# Editing a minibinder against the lactose-specific EIIA component

The target is the bacterial PTS system lactose-specific EIIA component.

Target sequence: MNDQNTLNESEDQDPEMVSFGLIAQAGAARSMAFEALKAAKQGDFIHAEELLKQADSSILEAHHIQTSLLSKEARGEHTKVDVILVHAQDHLMTAILAKELIAEMVELYKKLDASA

Starting binder, 93 residues: SPELKEKIEEIVEKLKPEKQEMVREIVNDYLEVVEAAAENDDPDEDDRKARVVELLADPALPTLGSILGPPGREAAVAIVELFREIGAEALAQ

Modelled complex:
């Protein structure tokens, strides 16, 4: 049984902390994806792939935070929706899309490098 | 349903080893929400908890798609369809 000092009890966190956690994890994923694109443009595909893996870890962590809200909702513990939470959802969805597109761009740069 | 959970695990076992743990974490998150909804026996919550379970599969697909990438898109779709079946079965009881 987890206590208040661990990530395993994230579902009982302050609602503002949940929203800011989502924004932080989504922001980290997006930042790492864009750094991966930068590395791929320079031909450093090993570094690009490592950054994409790190972005995946941040996306997974954001997913855990998002589903903690849904678990509370399923139990009847309703989260008050405010503009900060809506903003956090926008950050998460755009970060996921950005990472997906950048991963394809990294593959494109690999093909361009191999044909040069 | 043990049968549906086993079908998900069969899909996961075919994934690249480095992806299996991440996907299992997503699966476990979904199952925890479904269990919470199934254990909520307040009849005033019936519509809301069903909506939560139904909508959770929608955000799981982009997350699974991102982590698995294009080679894993078929697996991501299959897992989300199994999520929908698990959710529907759990709330029908």
């Amino acid at each position: 049984m987890n206590d208040q000092n661990t990530l395993n009890e994230s579902e009982d966190q302050d609602p503002e902390m949940v929203s800011f956690g989502l924004i932080a994890q989504a922001g980290a994923a997006r930042s790492m994806a864009f750094e991966a694109l930068k590395a791929a443009k320079q031909g450093d595909f090993i570094h690009a792939e490592e950054l994409l893996k790190q972005a995946d870890s941040s996306i997974l962590e954001a997913h855990h935070i998002q589903t903690s809200l849904l678990s509370k909702e399923a139990r009847g513990e309703h989260t008050k929706v405010d503009v900060i939470l809506v903003h956090a959802q926008d950050h998460l969805m755009t970060a996921i899309l950005a990472k997906e597109l950048i991963a394809e761009m990294v593959e494109l740069y690999k093909k361009l490098d191999a044909s040069a | 349903s043990p049968e549906l959970k086993e079908k998900i695990e069969e899909i996961v076992e075919k994934l690249k080893p480095e992806k299996q743990e991440m996907v299992r974490e997503i699966v476990n998150d979904y199952l925890e929400v479904v269990e919470a909804a199934a254990e909520n026996d307040d009849p005033d919550e019936d519509d809301r908890k069903a909506r939560v379970v139904e909508l959770l599969a929608d955000p799981a697909l982009p997350t699974l798609g991102s982590i698995l990438g294009p080679p894993g898109r078929e697996a991501a779709v299959a897992i989300v369809e199994l999520f929908r079946e698990i959710g529907a079965e759990a709330l029908a009881q």

All structures and binding outcomes here are computed predictions, and none has been tested by experiment.

## Design 1: L56Q

Q: Is the binder edit L56Q predicted to reduce binding to the target?

A: No, predicted binding holds. In binder helix 3, leucine only grazes target T67 and L70. Glutamine's amide hydrogen-bonds to T67, and its side chain rests against L70. Binder D29 loses its own hydrogen bond to T67, however, so gains and losses may cancel. The parent, meaning the best design so far and the base for each new edit, remains the starting binder.

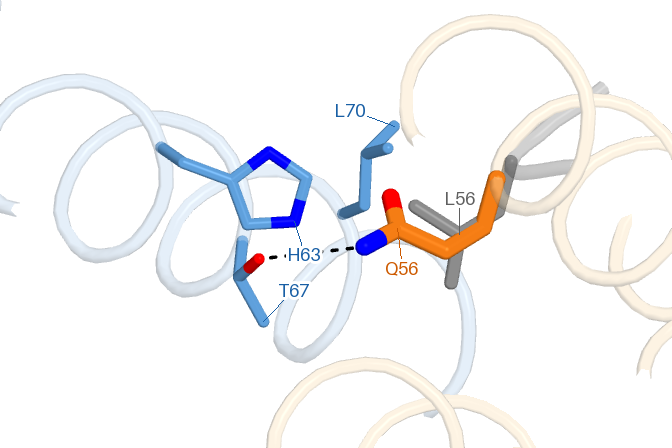
L56Q near target H63, T67 and L70, with the old side chain gray, the new one orange and target residues blue. Only one of the repeated predictions is pictured each time, with dashes for its possible hydrogen bonds; the description keeps to bonds found in a majority of the models.

## Design 2: K49N

Q: Does K49N strengthen the binder's modelled hold on the target?

A: No, predicted binding gets far weaker. Lysine in helix 3 brushes target A74, and asparagine brushes E73 and A74. Elsewhere, binder D29 stops packing against target H63. These small shifts do not explain so large a drop, and K49 stays.

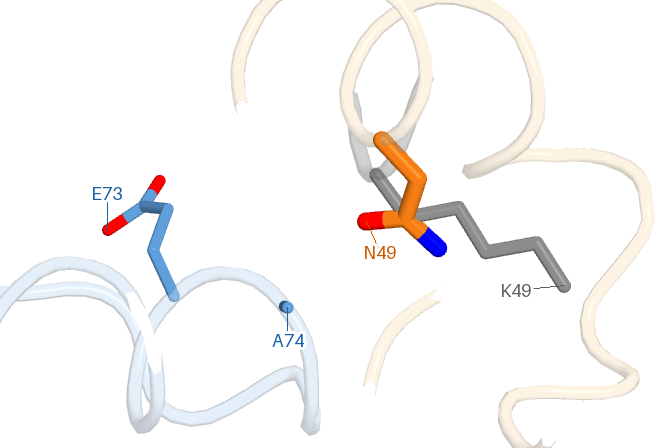
K49N beside target E73 and A74.

## Design 3: K19A+K49F

Q: Is K19A+K49F expected to disrupt the binder's association with the target?

A: Yes, predicted association is severely disrupted. In the parent, K19 in helix 2 forms a salt bridge with target D56, while K49 skims target A74. The variant cannot be placed reliably on the target, so its contacts are unknown. Alanine cannot form that salt bridge, but position 49 has already proved sensitive, so either edit could be responsible. Both are dropped.

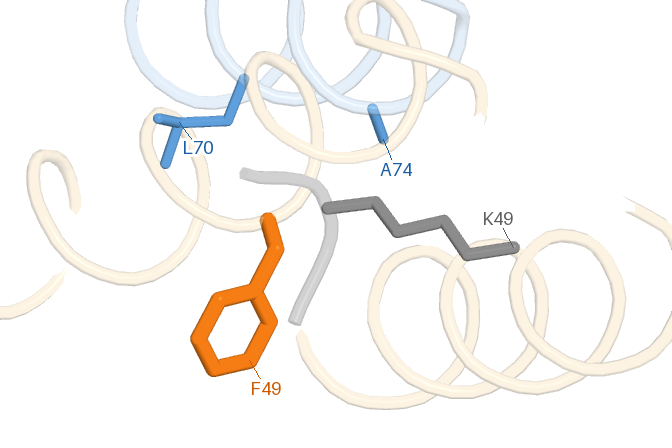
K49F laid onto the parent's pose, near target L70 and A74.

## Design 4: P59L

Q: Does P59L reduce predicted binding to the target?

A: No, it increases it in the model. Proline in helix 3 hardly reaches target Q66, whereas leucine lies against both Q66 and M93. Its nonpolar side chain plausibly suits the methionine, and replacing proline may also ease the helix. The gain comes even though binder D29 loses its hydrogen bond to target T67. This design becomes the parent.

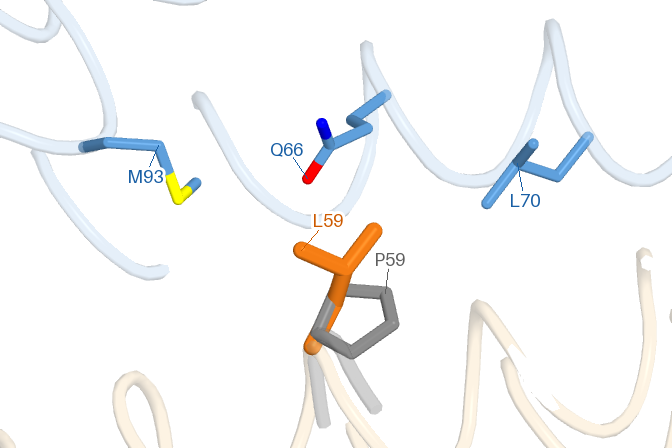
P59L among target Q66, L70 and M93.

## Design 5: P62D

Q: Is P62D predicted to strengthen the binder's hold on the target?

A: Yes, it strengthens predicted binding. This helix 3 position makes only light contact, with target I96 and E100 as proline and with M93 and I96 as aspartate. The clearer changes lie elsewhere: binder S66 gains a hydrogen bond to the backbone of target I96, and binder D29 packs against target H64.

Aspartate is no obvious partner for nonpolar residues, so the benefit may come from removing proline and letting the helix settle. The new parent carries P59L+P62D.

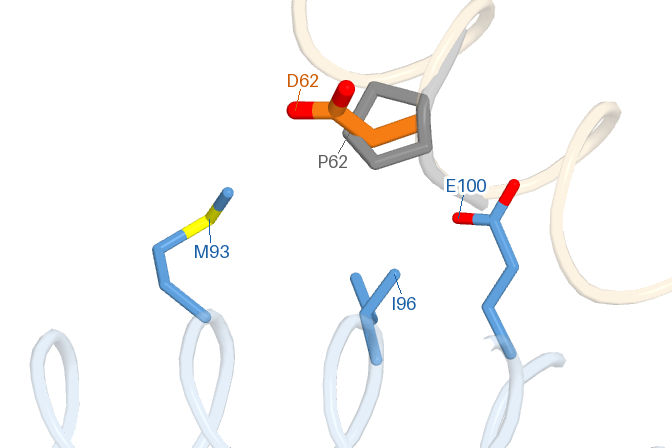
P62D near target M93, I96 and E100.

## Design 6: E39Q

Q: Does E39Q disrupt the modelled association with the target?

A: No, predicted association is essentially unaffected. Neither side chain at this helix 2 position keeps a steady target contact, which probably explains why the charge is dispensable. Packing of binder D29 against target H64 and of binder N40 against target R75 is lost at little apparent cost. The parent is unchanged.

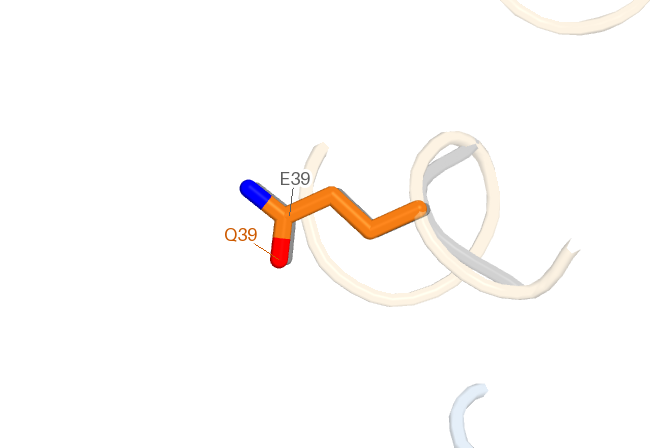
E39Q, with no target residue close enough to draw.

## Design 7: E25T+E45Q

Q: Is E25T+E45Q expected to reduce binding to the target?

A: Yes, it reduces predicted binding. E25 in helix 2 lies against target L60 and H64 and hydrogen-bonds to H64, while the shorter threonine keeps only L60. E45 in helix 3 hydrogen-bonds to target H78, while glutamine merely brushes E73, R75, G76 and H78.

Both edits remove a carboxylate, a good hydrogen-bond acceptor, from beside a histidine. That is a plausible cause, though their shares cannot be separated. Both glutamates stay.

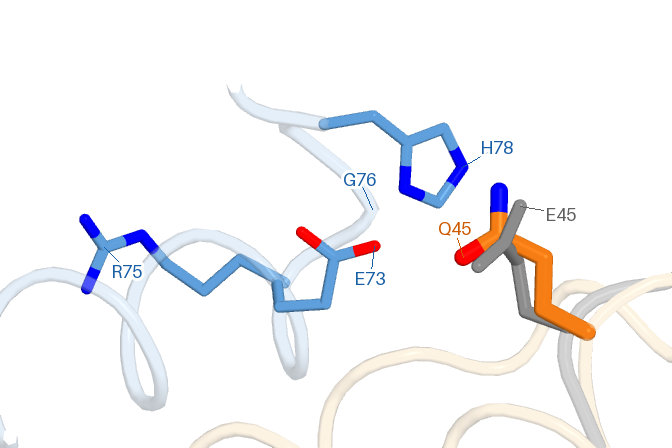
E45Q near target E73, R75, G76 and H78.

## Design 8: K49R+L59Y

Q: Does K49R+L59Y strengthen the binder's predicted hold on the target?

A: No, modelled binding gets weaker. In helix 3, arginine keeps lysine's charge and its glancing contact with target A74. L59 now rests against target H63 and Q66; tyrosine gives up H63, hydrogen-bonds to Q66 and presses against Q66, L70 and M93. Binder D29 loses its packing against target H64.

Wider contact need not mean a better fit. The ring may be too bulky, or position 49 may again be responsible. Neither edit is kept.

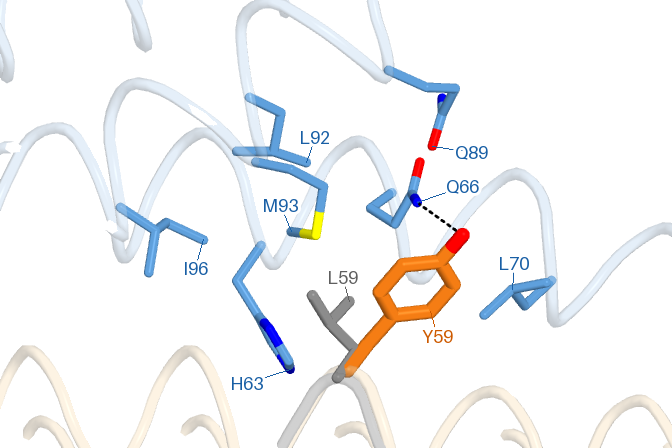
L59Y among target H63, Q66, L70, Q89, L92, M93 and I96.

## Design 9: P2K+L56Q

Q: Is P2K+L56Q predicted to disrupt association with the target?

A: No, predicted association is promoted. Position 2, in helix 1, has no lasting target contact before or after. Q56 preserves leucine's packing against target L70 and adds a hydrogen bond to T67. Further hydrogen bonds appear from binder D29 to target T67, binder E32 to target S71, and binder N40 to the backbone of target R75.

L56Q alone was neutral in the starting binder, where D29 lost its bond to T67. Here both residues engage that hydroxyl, which may help, but the gain could depend on P2K or on the earlier proline replacements. Both edits join P59L+P62D in the new parent.

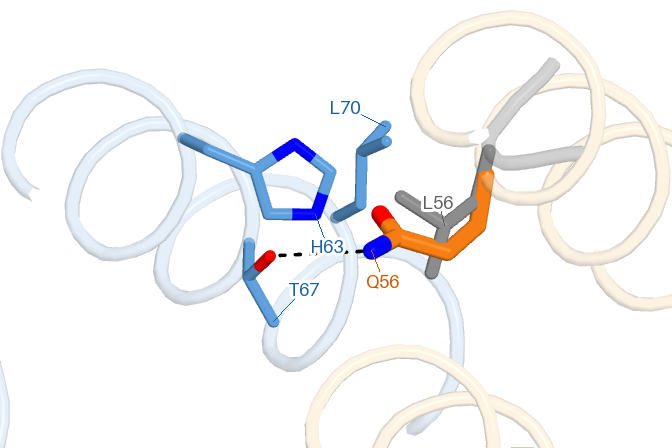
L56Q near target H63, T67 and L70.

## Design 10: I26L+R48Y

Q: Does I26L+R48Y reduce modelled binding to the target?

A: No, predicted binding holds. In helix 2, leucine covers target L60 and H63 as isoleucine does. In helix 3, tyrosine trades arginine's salt bridge with target E73 for a hydrogen bond and packing, and still leans on H78. Binder V33 loses its packing against target S71. The new side chains appear to be adequate substitutes, but the parent stands.

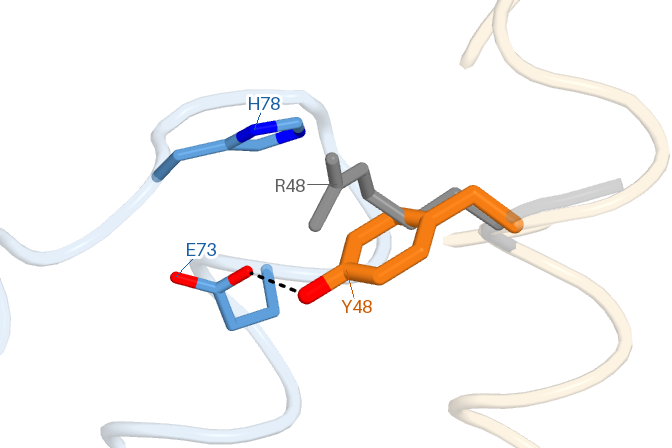
R48Y beside target E73 and H78.

## Design 11: A92S

Q: Is A92S expected to strengthen the binder's hold on the target?

A: No, predicted binding stays roughly where it was. Position 92 lies near the end of helix 4 and makes no stable target contact as either residue, so the added hydroxyl presumably finds no partner there. The edit is not kept.

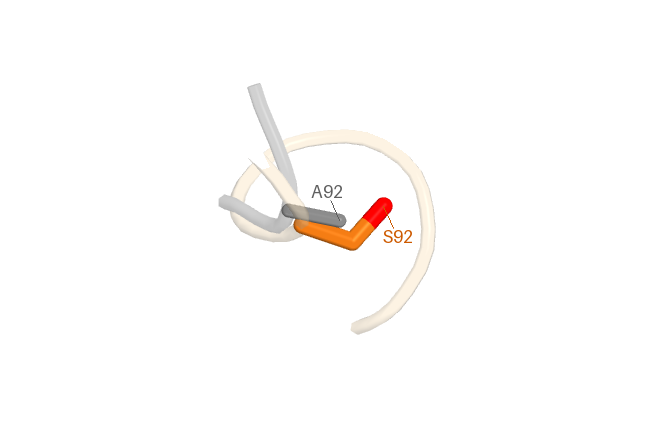
A92S, with no target residue near enough to show.

## Design 12: A60L+P70W

Q: Does A60L+P70W disrupt predicted association with the target?

A: Yes, modelled association is strongly disrupted. In helix 3, leucine packs against target H63, which alanine only grazes. In the following loop, tryptophan meets target E104 as proline does.

Elsewhere, binder E32, E45 and L59 gain packing against target T67, G76 and M93, respectively. But binder I26 and V33 lose theirs against target H63 and S71, and binder S66 loses its hydrogen bond to the target I96 backbone. Leucine may crowd H63, or the loop may need proline's rigidity; the pair cannot tell us which. Both edits are dropped.

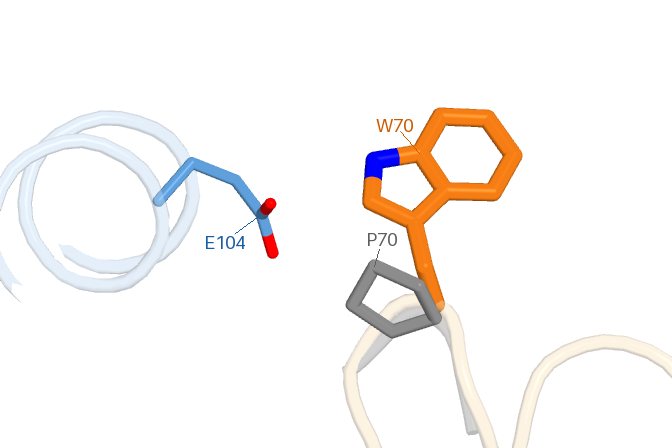
P70W beside target E104.

## Design 13: R73Q

Q: Is R73Q predicted to reduce binding to the target?

A: No, predicted binding holds. Neither arginine nor glutamine at this helix 4 position contacts the target consistently, so removing the positive charge apparently costs little. The parent keeps R73.

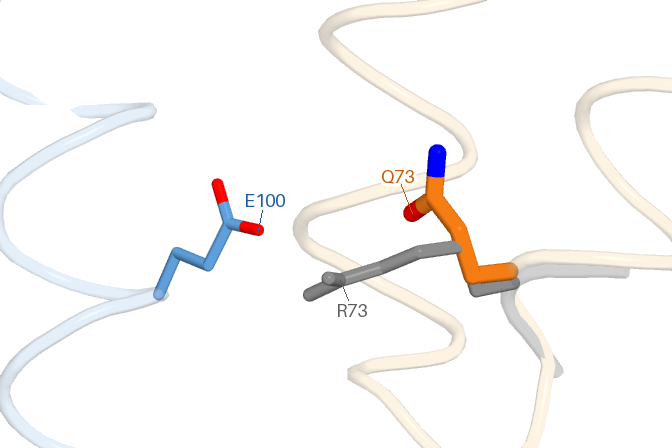
R73Q with target E100.

## Design 14: G65K

Q: Does G65K strengthen the binder's modelled hold on the target?

A: No, predicted binding stays about level. Lysine in helix 3 could in principle pair with the acidic target E100, but it only skims that residue, as glycine does. Nearby opposite charges do not guarantee a salt bridge. The parent is unchanged.

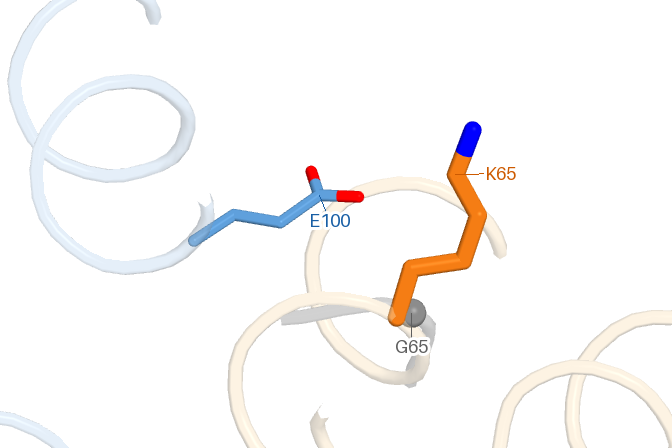
G65K beside target E100.

## Design 15: M22Q+E32Q

Q: Is M22Q+E32Q expected to disrupt association with the target?

A: No, predicted association is largely unaffected. In helix 2, M22 spans target D56, S57 and L60, while glutamine retains only L60. Q32 hydrogen-bonds to target S71 just as glutamate does, since a serine hydroxyl needs no charged partner. The lost methionine contacts seem to matter little in this pairing. Neither edit is carried forward.

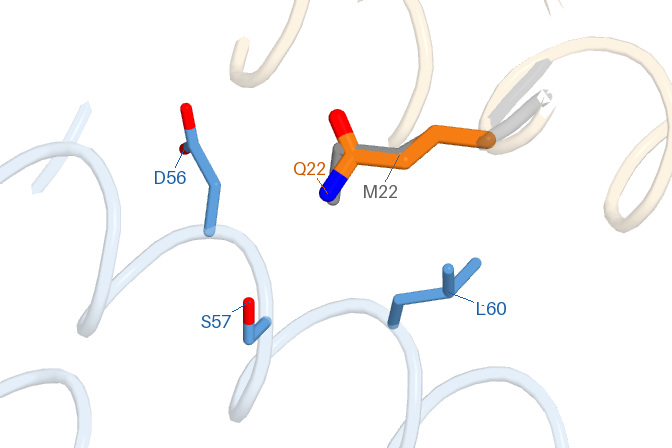
M22Q near target D56, S57 and L60.

## Design 16: E32N

Q: Does E32N reduce predicted binding to the target?

A: No, modelled binding holds. The shorter asparagine loses the hydrogen bond to target S71 and only brushes it, and binder V33 stops packing against target L70. The bond to S71 therefore looks dispensable. The parent retains E32.

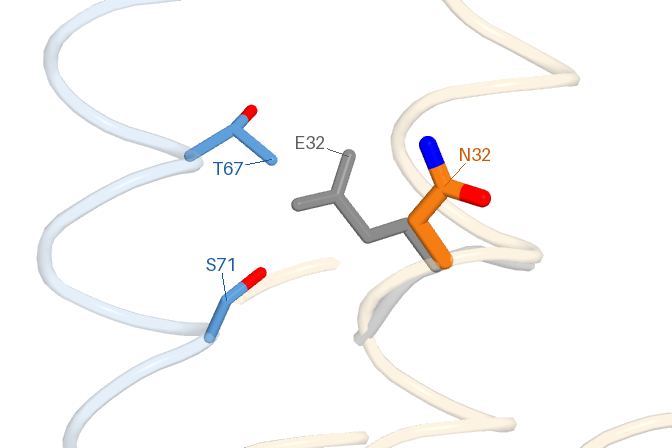
E32N near target T67 and S71.

## Design 17: A37L

Q: Is A37L predicted to strengthen the binder's hold on the target?

A: No, predicted binding stays much the same. Leucine in helix 2 grazes target A74 as alanine does. Binder E39 gains packing and a salt bridge with target R75, and binder L55 settles against target L70. Meanwhile, binder N40 loses its hydrogen bond to the R75 backbone, and binder V33 its packing against target S71. These changes may offset each other, and the parent stands.

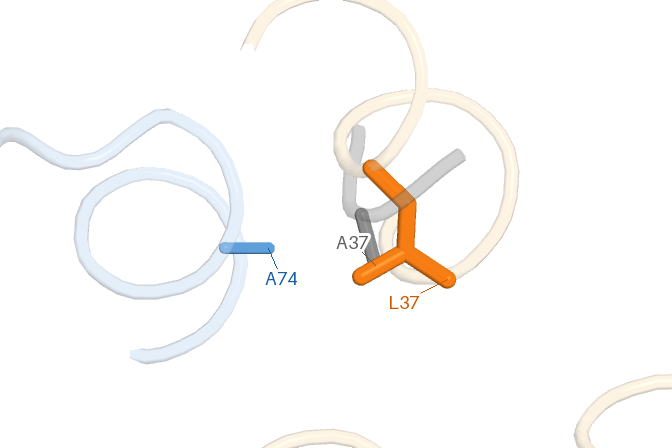
A37L beside target A74.

## Design 18: E32D

Q: Does E32D disrupt the modelled association with the target?

A: No, predicted association is about the same. Aspartate keeps the charge but, like asparagine, appears too short to hydrogen-bond to target S71. Side-chain length seems to decide whether that bond forms, with little effect on the outcome. The edit is not kept.

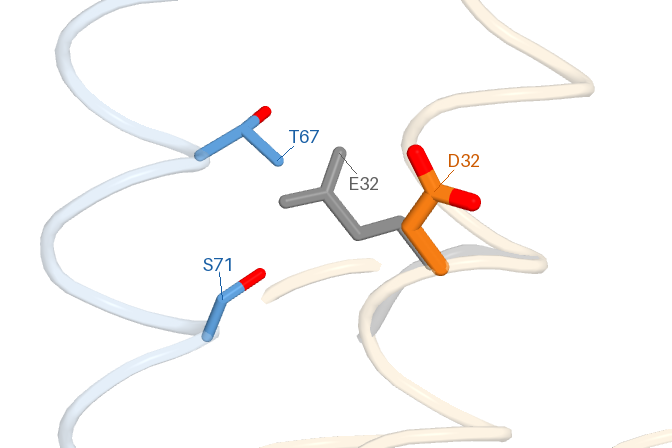
E32D near target T67 and S71.

## The overall best design

Design 9, carrying P2K+L56Q+P59L+P62D, is the best. Its interface is modelled with confidence, and it is predicted to bind far better than the starting binder.

Final sequence: SKELKEKIEEIVEKLKPEKQEMVREIVNDYLEVVEAAAENDDPDEDDRKARVVELQADLALDTLGSILGPPGREAAVAIVELFREIGAEALAQ

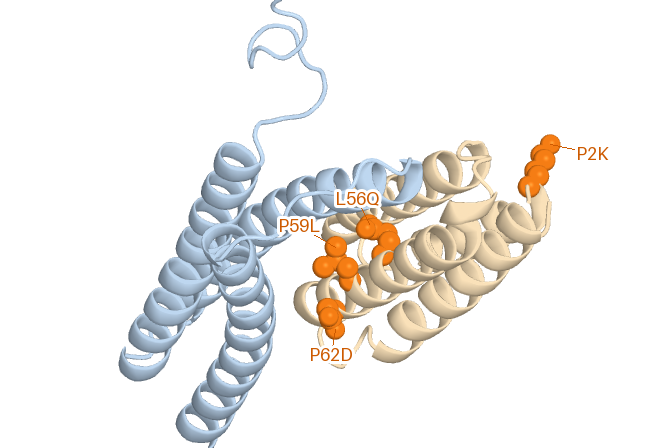
The whole final complex, with the target pale blue, the binder pale orange and side chains that differ from the start as orange spheres.

## What this target wants from a binder

The predictions favor binder helices 2 and 3 laid along the target from D56 to H78. Medium-sized nonpolar side chains at binder positions 26, 33 and 52 cover target L60, H63 and L70. Leucine at binder 59, beside target H63 and Q66, is favored over proline. So is aspartate at binder 62, near target M93, accompanied by a hydrogen bond from binder S66 to the target I96 backbone.

The favored design also supplies polar partners: binder K19 for target D56, binder E25 and E45 for target H64 and H78, and binder D29 and Q56 for target T67. Binder position 48 engages target E73 as either arginine or tyrosine. Binder positions 32, 37, 39, 65, 73 and 92 tolerate the edits tried, without predicted gain.

The predictions argue against replacing binder K49, although its contacts do not reveal why. They also disfavor removing the carboxylates at binder 25 and 45 together, and adding bulk at 60 and 70 together. K19A and L59Y warrant caution, but each appears only alongside an edit at 49, so its own cost is unknown.